# Reading an antibody interface with an ABM domain-containing protein

An arginine on a strand of the target, an ABM domain-containing protein, offers a binder a positive charge, hydrogen bonds and a long side chain to lie against. The binder here is an antibody Fv, with VH and VL each numbered sequentially. All structures and effects on binding are computed, and none has been checked by experiment.

Target: MTFANVGTLGVKPGHRDEVVAILTRRSTDLDGAGCLSYEVGVSDEHPDTVFVSELWVSAEAHQSSLQLASVQSAIKEAMPLLSGEMGGNRFEVVGSPLRN

Starting design: VH: QVQLQQSGPRLVRPSQTLSLTCAISGDSVSEPLKDWSWIRQSPSRGLEWLGRTNVDLSGRNDYAVSVKSRITVNPDTSRNQFTLQLNSVTPEDTALYYCARLDLLGETFDIWGQGTLVTVSS VL: QSALTQPASVSGSPGQSITISCTGTSSYNLKYDPVSWYQQHPDKAPKVLLYEVSKRPSGVSSRFSGSKSGNTASLTISGLQAEDQADYHCSSAENMFRLVFGGGTKLTVL

The predicted pose of the binder on its target:
């Protein structure tokens, strides 16, 4: 069942662009790991927040992807720049009005 | 081989501060994908996570609501250890205290210390 | 008031299979979260048996297996042995901020 992970990462002031750059690096590993989409967003209303929207073929695929060297490297580089404030929800995708 | 070695007093009087130390060998307290936690166990409450520290997020630690007002968990990078301080203890804080390493990505406590039974009594 | 509910005790005979449940409560739904299991013998620290629902660390017997269906995770011990007599704990975490344990289950091997 398609799994969604939608959330926010708090960043230390002045570091949002740097975190965005880390998270938006091109990765060929994610497609092969069952990632269907990975979107990184920003909002002027939330200058110290990075938004992430992920779709995966399964929750297991998402959890297993955390063992990829490219994923671990990105997390290690980003962590010193994060504030520690995080939020979000995980859910099962039950349909789309735009996709079959 | 990673090992956690606990030390600290086993008897603390009510209203005093309970202080424990967890020394790390075979790993670094600064490892970015690991958190360092304190967990306690009593017959009435079972295992209870108390709090954690991460060197990269050291200005921001997470503590259990039940102890949040009284607890501090700190890393010590120079001695490769981390500490628990629990203020204003009462007999209800009597428990077996463990330090443990949390693998952040798997969200599991994969290495545990030996445990320290702390009694809070007059 | 554990966030995860486990039976207080289970029992079985040598050679049998037993299952220990870990169910989310009204305060914690574990459907989409990883689950870990720990074995604790008397006077010993807990030891991880399973992580990410069903994965075994090196050195853990294949007699230990795990699953999750909806809001309930299960630990199954096949070929029950006397040394399996211990306390068993489940844990989960929501977004690395809310770490919770079950109340624990005492397994008696008869």
């Amino acid at each position: 069942m398609t799994f969604a992970n939608v959330g926010t990462l708090g960043v230390k002031p002045g570091h949002r662009d740097e975190v965005v750059a880390i998270l938006t690096r091109r990765s060929t590993d994610l497609d092969g790991a069952g990632c269907l989409s990975y979107e990184v967003g920003v909002s002027d209303e939330h200058p110290d927040t990075v938004f992430v929207s992920e779709l995966w073929v399964s929750a297991e695929a998402h959890q297993s992807s955390l063992q990829l060297a490219s994923v671990q490297s990105a997390i290690k580089e980003a962590m010193p720049l994060l504030s520690g404030e995080m939020g979000g929800n995980r859910f099962e995708v039950v349909g789309s009005p735009l996709r079959n | 081989q990673v090992q956690l070695q606990q030390s600290g007093p086993r008897l603390v009087r009510p209203s005093q501060t309970l202080s424990l130390t967890c020394a790390i060998s075979g790993d670094s307290v600064s490892e970015p994908l690991k958190d360092w936690s304190w967990i306690r166990q009593s017959p009435s409450r079972g295992l209870e996570w108390l709090g954690r520290t991460n060197v990269d997020l050291s200005g921001r630690n997470d503590y259990a609501v039940s102890v949040k007002s009284r607890i501090t968990v700190n890393p010590d990078t120079s001695r490769n250890q981390f500490t628990l301080q629990l203020n204003s203890v009462t007999p209800e804080d009597t428990a077996l205290y463990y330090c443990a390493r949390l693998d952040l990505l798997g969200e599991t406590f994969d290495i545990w210390g030996q445990g320290t039974l702390v009694t809070v009594s007059s | 008031q554990s966030a995860l509910t486990q039976p207080a005790s289970v029992s079985g005979s040598p050679g049998q299979s037993i299952t220990i449940s870990c169910t989310g409560t009204s305060s914690y739904n574990l459907k989409y979260d990883p689950v870990s299991w720990y074995q604790q013998h008397p006077d010993k620290a807990p030891k991880v048996l399973l992580y990410e629902v069903s994965k075994r660390p090196s050195g853990v017997s294949s007699r230990f297996s795990g699953s999750k269906s909806g809001n309930t995770a299960s630990l199954t011990i096949s070929g029950l042995q006397a040394e399996d007599q211990a306390d068993y704990h489940c844990s989960s975490a929501e977004n690395m901020f809310r770490l919770v344990f079950g109340g624990g289950t005492k397994l008696t091997v008869l």

That arginine, R90, meets VL Y32, D33 and N95, while VH leucines cover the target's helical residues I75 and M79. Each design is made from the running best and compared with it, beginning with the starting design.

## VH E to Y at position 31, VL Y to R at position 32

Can an arginine replace the ring beside target R90 while CDR-H1 gains a tyrosine?

The pair is predicted to destabilize the complex greatly. VH E31 only grazes target K76, but VL Y32 lies against target F3, R90, F91 and E92. The variant cannot be placed reliably, so repulsion between the arginines is only a possible cause.

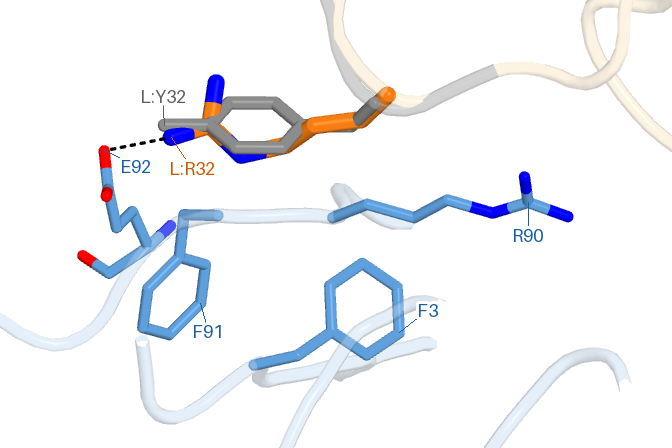
VL Y to R at position 32, with the old side chain gray, the new one orange and target F3, R90, F91 and E92 blue. The close-ups each come from a single predicted structure, whose polar contacts are dashed; the text goes by what most predictions agree on, which may be fewer bonds.

## VH L to F at position 105, VL E to Q at position 52

What follows from adding a ring to CDR-H3 and removing a charge from CDR-L2?

Predicted stability stays about the same. VH F105 keeps the leucine's contacts with target Q72 and I75 but loses L66 and the backbone hydrogen bond to Q63. VL Q52 rests against target Q63 as the glutamate does, suggesting that this contact needs no charge.

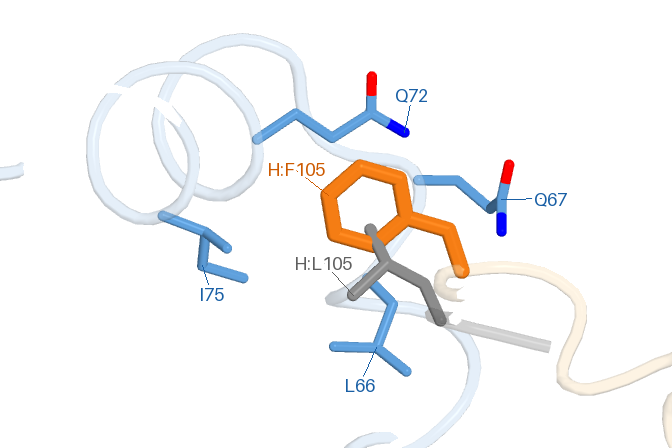
VH L to F at position 105, near target L66, Q72 and I75.

## VH L to Y at position 57, VL Y to I at position 32

What if CDR-H2 gains a ring and CDR-L1 loses one?

The modeled complex is about as stable as before. VH Y57 retains target M79 and G84 but loses L82, while VL I32 keeps only packing with target R90 and F91. A new salt bridge from VH E107 to target R90 may compensate.

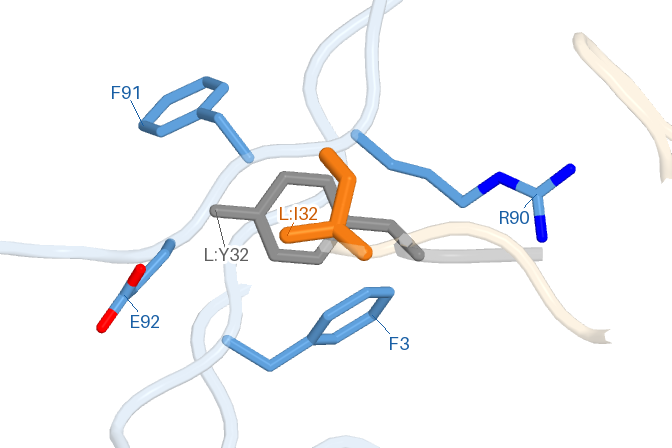
VL Y to I at position 32, beside target R90 and F91.

## VH P to Y at position 32, VH L to M at position 33

How do longer CDR-H1 side chains fare against the helix?

They are predicted to destabilize the complex severely. Originally VH P32 touches target K76, and VH L33 spans target Q72, I75 and K76. No dependable pose emerges afterward. Losing proline's rigidity or leucine's branched shape could disturb the fit.

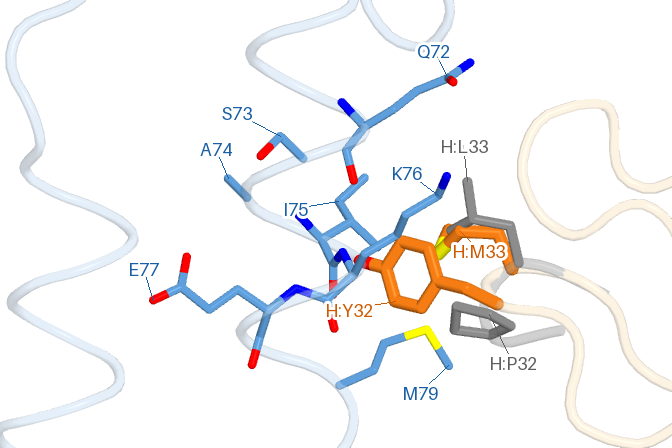
VH P to Y at position 32 and L to M at position 33, overlaid on the earlier pose near target Q72, I75 and K76.

## VH L to W at position 33, VH L to M at position 104

Can other hydrophobic residues stand in for these leucines?

A large destabilization is predicted, leaving the binding geometry uncertain. VH L33 already sits against the helix, and VH L104 against target M79. Tryptophan may be too bulky, though its effect cannot be separated from methionine's.

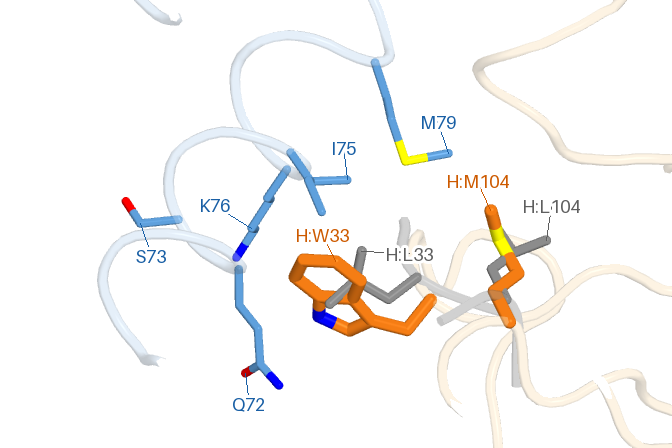
VH L to W at position 33 and L to M at position 104, near target I75, K76 and M79.

## VL Y to S at position 32, VL K to H at position 55

What happens when the CDR-L1 ring shrinks to serine and CDR-L2 takes a histidine?

Little change in stability is predicted. VL S32 reaches only target F3, and VL H55 loses the lysine's faint contact with target S64. VH E107 again forms a salt bridge with target R90, possibly offsetting the lost packing.

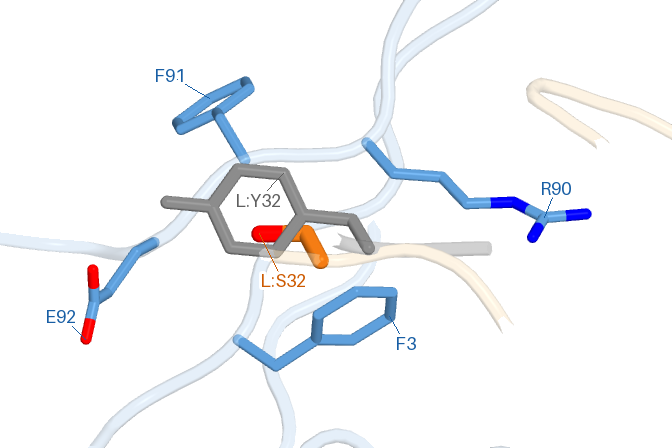
VL Y to S at position 32, with target F3 and R90.

## VH R to K at position 60, VH L to F at position 105

Does it matter if one position changes shape but stays positive, and another stays hydrophobic?

The computed stability hardly moves. VH K60 adds a salt bridge to the existing contact with target E85, and VH F105 this time preserves the leucine's contacts. VH L33 loses target I75, which may cancel any benefit.

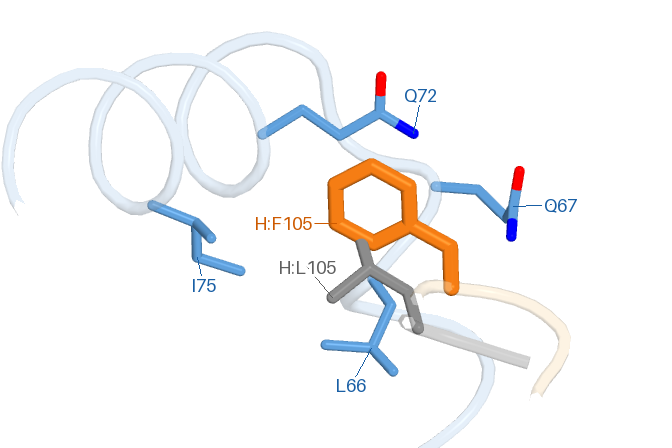
VH L to F at position 105, among target L66, Q72 and I75.

## VH L to H at position 33, VL D to S at position 33

What do histidine at the helix and serine at the strand do together?

They are predicted to destabilize the complex sharply. Histidine is more polar than the leucine lying against target I75, and serine cannot reproduce the aspartate's salt bridge to target R90. Either could matter, but the variant's contacts remain unresolved.

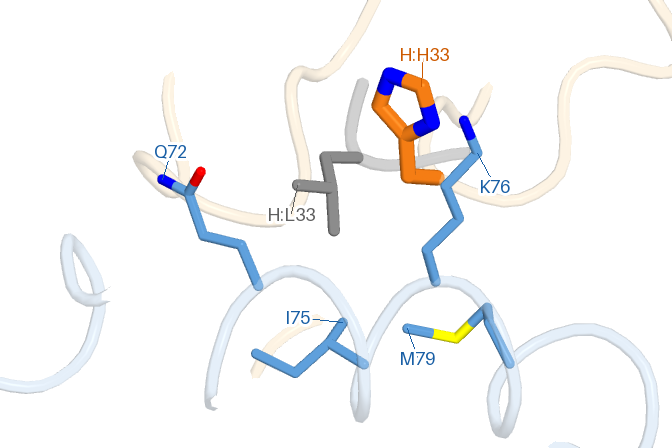
VH L to H at position 33, near target Q72, I75 and K76.

## VH L to W at position 105, VL Y to N at position 32

How does a large CDR-H3 ring combine with a small CDR-L1 amide?

The prediction is a strongly destabilized complex with no trustworthy pose. Tryptophan may overfill the space VH L105 occupies by target L66, Q72 and I75. Asparagine removes the ring beside target R90, although designs with serine or isoleucine there tolerate that loss.

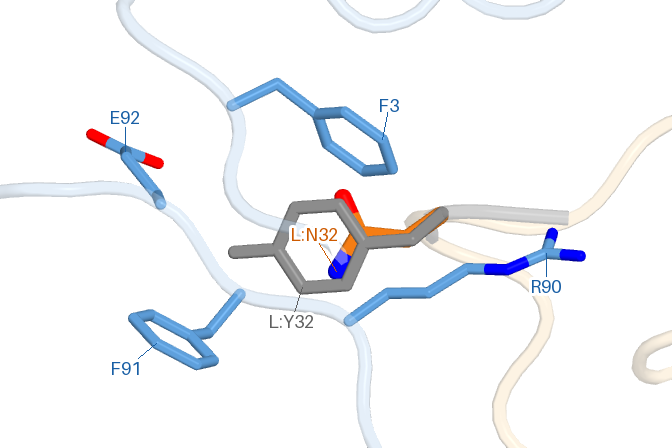
VL Y to N at position 32, overlaid on the earlier pose beside target F3 and R90.

## VH P to A at position 32, VL Y to F at position 32

What comes of removing a proline ring and a tyrosine hydroxyl?

Stability is predicted to be essentially unchanged. VH A32 still touches target K76. VL F32 keeps target F3, F91, E92 and the hydrogen bond to R90, a backbone interaction that persists without the hydroxyl. Elsewhere, VL E94 gains a backbone hydrogen bond with target R90, and VH D56 loses target P80.

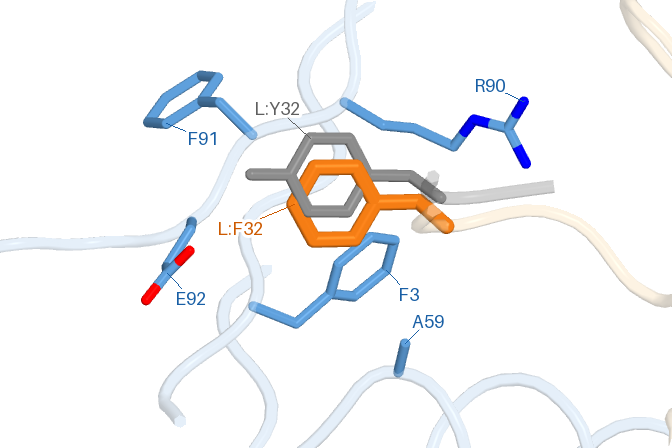
VL Y to F at position 32, with target F3, R90 and F91.

## VH L to I at position 57, VL P to Y at position 34

Can CDR-H2 take a leucine isomer while CDR-L1 trades proline for tyrosine?

This design is predicted to destabilize the complex greatly. VH L57 nestles against target M79, L82 and G84, while VL P34 brushes target Q63 and R90. Altered branching or a reshaped loop could be responsible, but no reliable structure shows which.

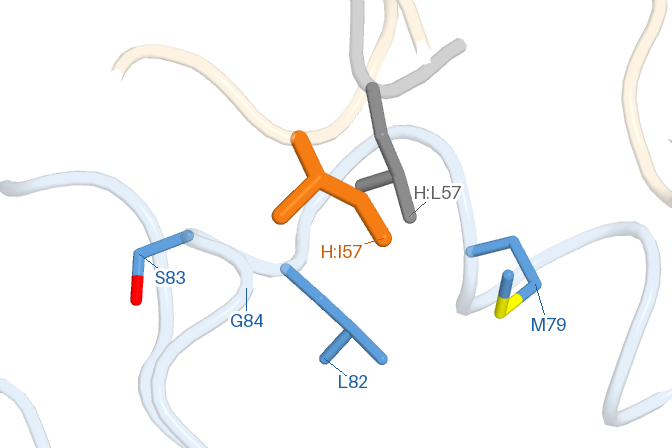
VH L to I at position 57, near target M79, L82 and G84.

## VL P to D at position 34, VL F to Y at position 97

How does the interface respond to a more polar VL?

Substantial destabilization is predicted, and the new arrangement is unclear. VL F97 leans on target M86, where a hydroxyl may be unwelcome. VL P34 is also replaced again, hinting that it shapes its loop despite little target contact.

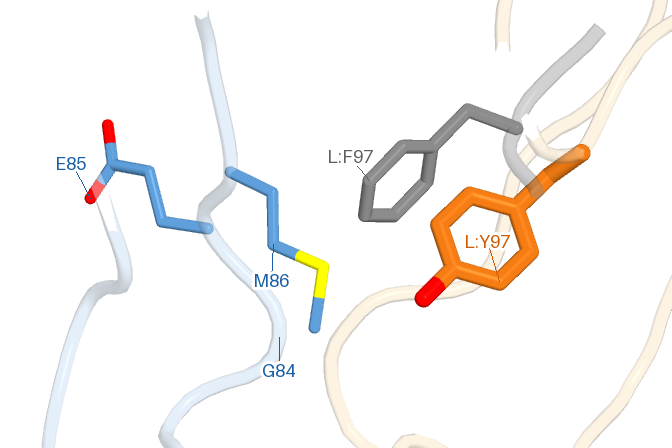
VL F to Y at position 97, beside target M86.

## VH D to Q at position 56, VL Y to F at position 32

What if the VL phenylalanine is paired with a neutral amide in CDR-H2?

The pair is predicted to stabilize the complex greatly, and this design becomes the running best. VH Q56 contacts target M79, whereas the aspartate meets P80. VL F32 retains the tyrosine's contacts, though VH L33 loses target I75. A longer, uncharged side chain plausibly suits the nonpolar methionine, but glutamine is never tried alone, so the credit stays with the pair.

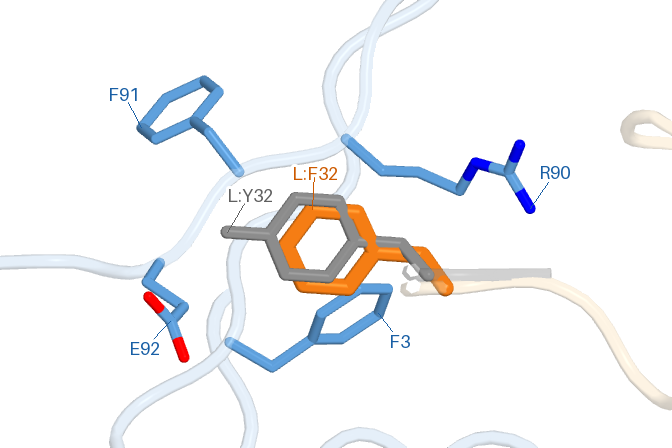
VL Y to F at position 32, among target F3, R90, F91 and E92.

## VH L to Y at position 33, VH L to T at position 57

Can hydroxyl-bearing residues take over from these leucines?

The complex is predicted to be heavily destabilized, with no settled pose. In the running best, VH L33 meets target Q72 and K76, and VH L57 meets target M79 and L82. Tyrosine may crowd the helix, while threonine may cover the hydrophobic patch poorly.

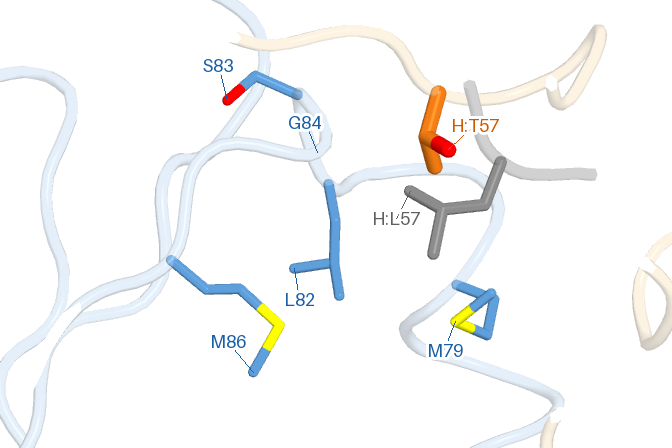
VH L to T at position 57, near target M79 and L82.

## VH S to G at position 58, VL E to K at position 94

What do a glycine and a charge reversal do at the interface's edge?

They are predicted to destabilize the complex. Like the serine, VH G58 only skims the target around S83, and VL K94 loses the glutamate's slight contact with target R90. VH L104, VH L105 and VL M96 lose target M79, I75 and M86, respectively. Added flexibility or charge repulsion may shift the binder.

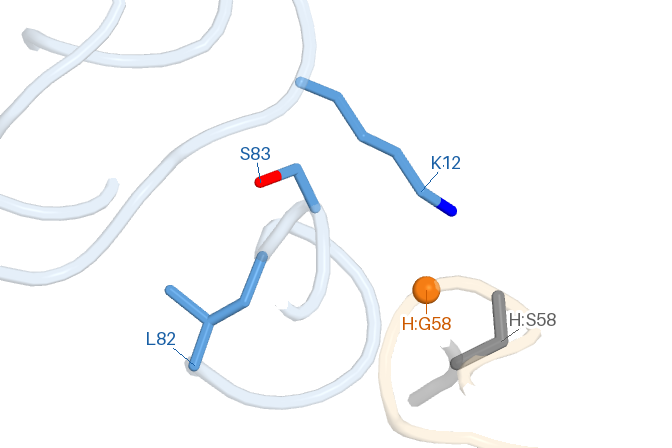
VH S to G at position 58, with the old binder overlaid on the new pose near target K12, L82 and S83.

## VH D to Q at position 103, VL F to L at position 97

What results when CDR-H3 loses a charge and CDR-L3 a ring?

These substitutions are predicted to stabilize the complex, and both join the running best. Neither residue at VH position 103 contacts the target steadily, and VL positions 97 and 96 both let go of target M86. VL E52 gains a hydrogen bond to target Q67. The local contacts do not explain the gain, which may be indirect.

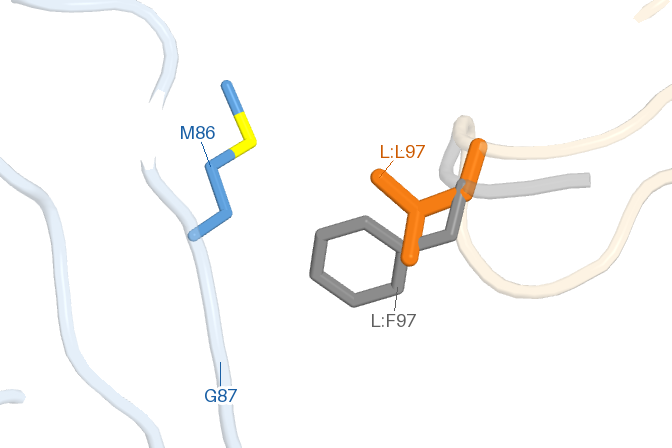
VL F to L at position 97, near target M86 and G87.

## VH N to H at position 54, VH S to G at position 58

How does CDR-H2 fare with both a histidine and a glycine?

Destabilization is predicted. VH H54 presses against target M79, which the asparagine only grazes, but VH L104 loses that same partner. Histidine may displace the leucine, or glycine may loosen the loop.

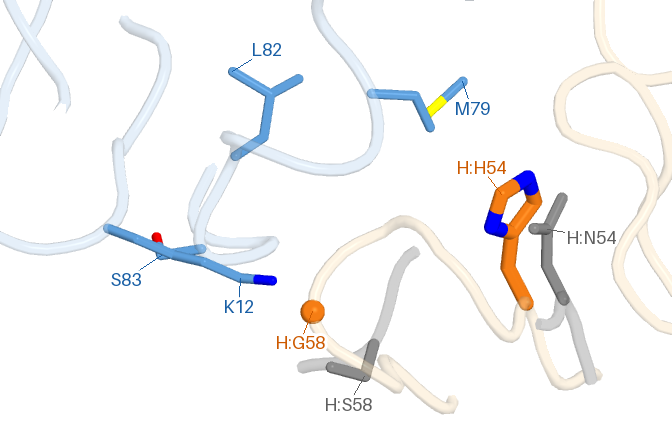
VH N to H at position 54 and S to G at position 58, near target M79, L82 and S83.

## The resulting design and the target's preferences

The overall best carries VH D to Q at positions 56 and 103, VL Y to F at position 32 and VL F to L at position 97. Its interface is modeled confidently, and its complex is predicted to be far more stable than the starting one.

Final design: VH: QVQLQQSGPRLVRPSQTLSLTCAISGDSVSEPLKDWSWIRQSPSRGLEWLGRTNVQLSGRNDYAVSVKSRITVNPDTSRNQFTLQLNSVTPEDTALYYCARLQLLGETFDIWGQGTLVTVSS VL: QSALTQPASVSGSPGQSITISCTGTSSYNLKFDPVSWYQQHPDKAPKVLLYEVSKRPSGVSSRFSGSKSGNTASLTISGLQAEDQADYHCSSAENMLRLVFGGGTKLTVL

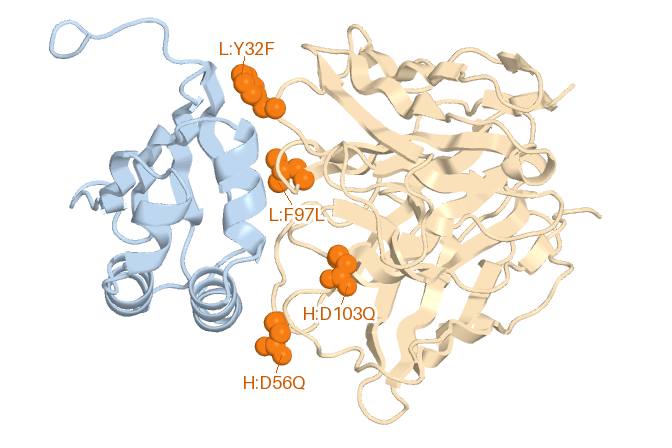
The final complex, with the target pale blue, the binder pale orange and side chains that differ from the start as orange spheres.

On the target's strands, the predictions favor phenylalanine at VL position 32 against F3, R90, F91 and E92, although some designs tolerate losing the ring. Beside it, positive VL K31 pairs with target E92, and negative VL D33 with target R90.

Along the target's helices and adjoining loop, they favor leucines at VH positions 33, 57, 104 and 105, covering target L66, I75, M79 and L82, with phenylalanine tolerated at 105. Neutral glutamines at VH positions 56 and 103 are favored alongside their accompanying VL substitutions.

Because substitutions come in pairs, the cautions are tentative. The predictions argue against replacing VH L33 or VL P34, and against tryptophan at VH position 105, isoleucine or threonine at VH position 57, glycine at VH position 58 and new positive charges near target R90.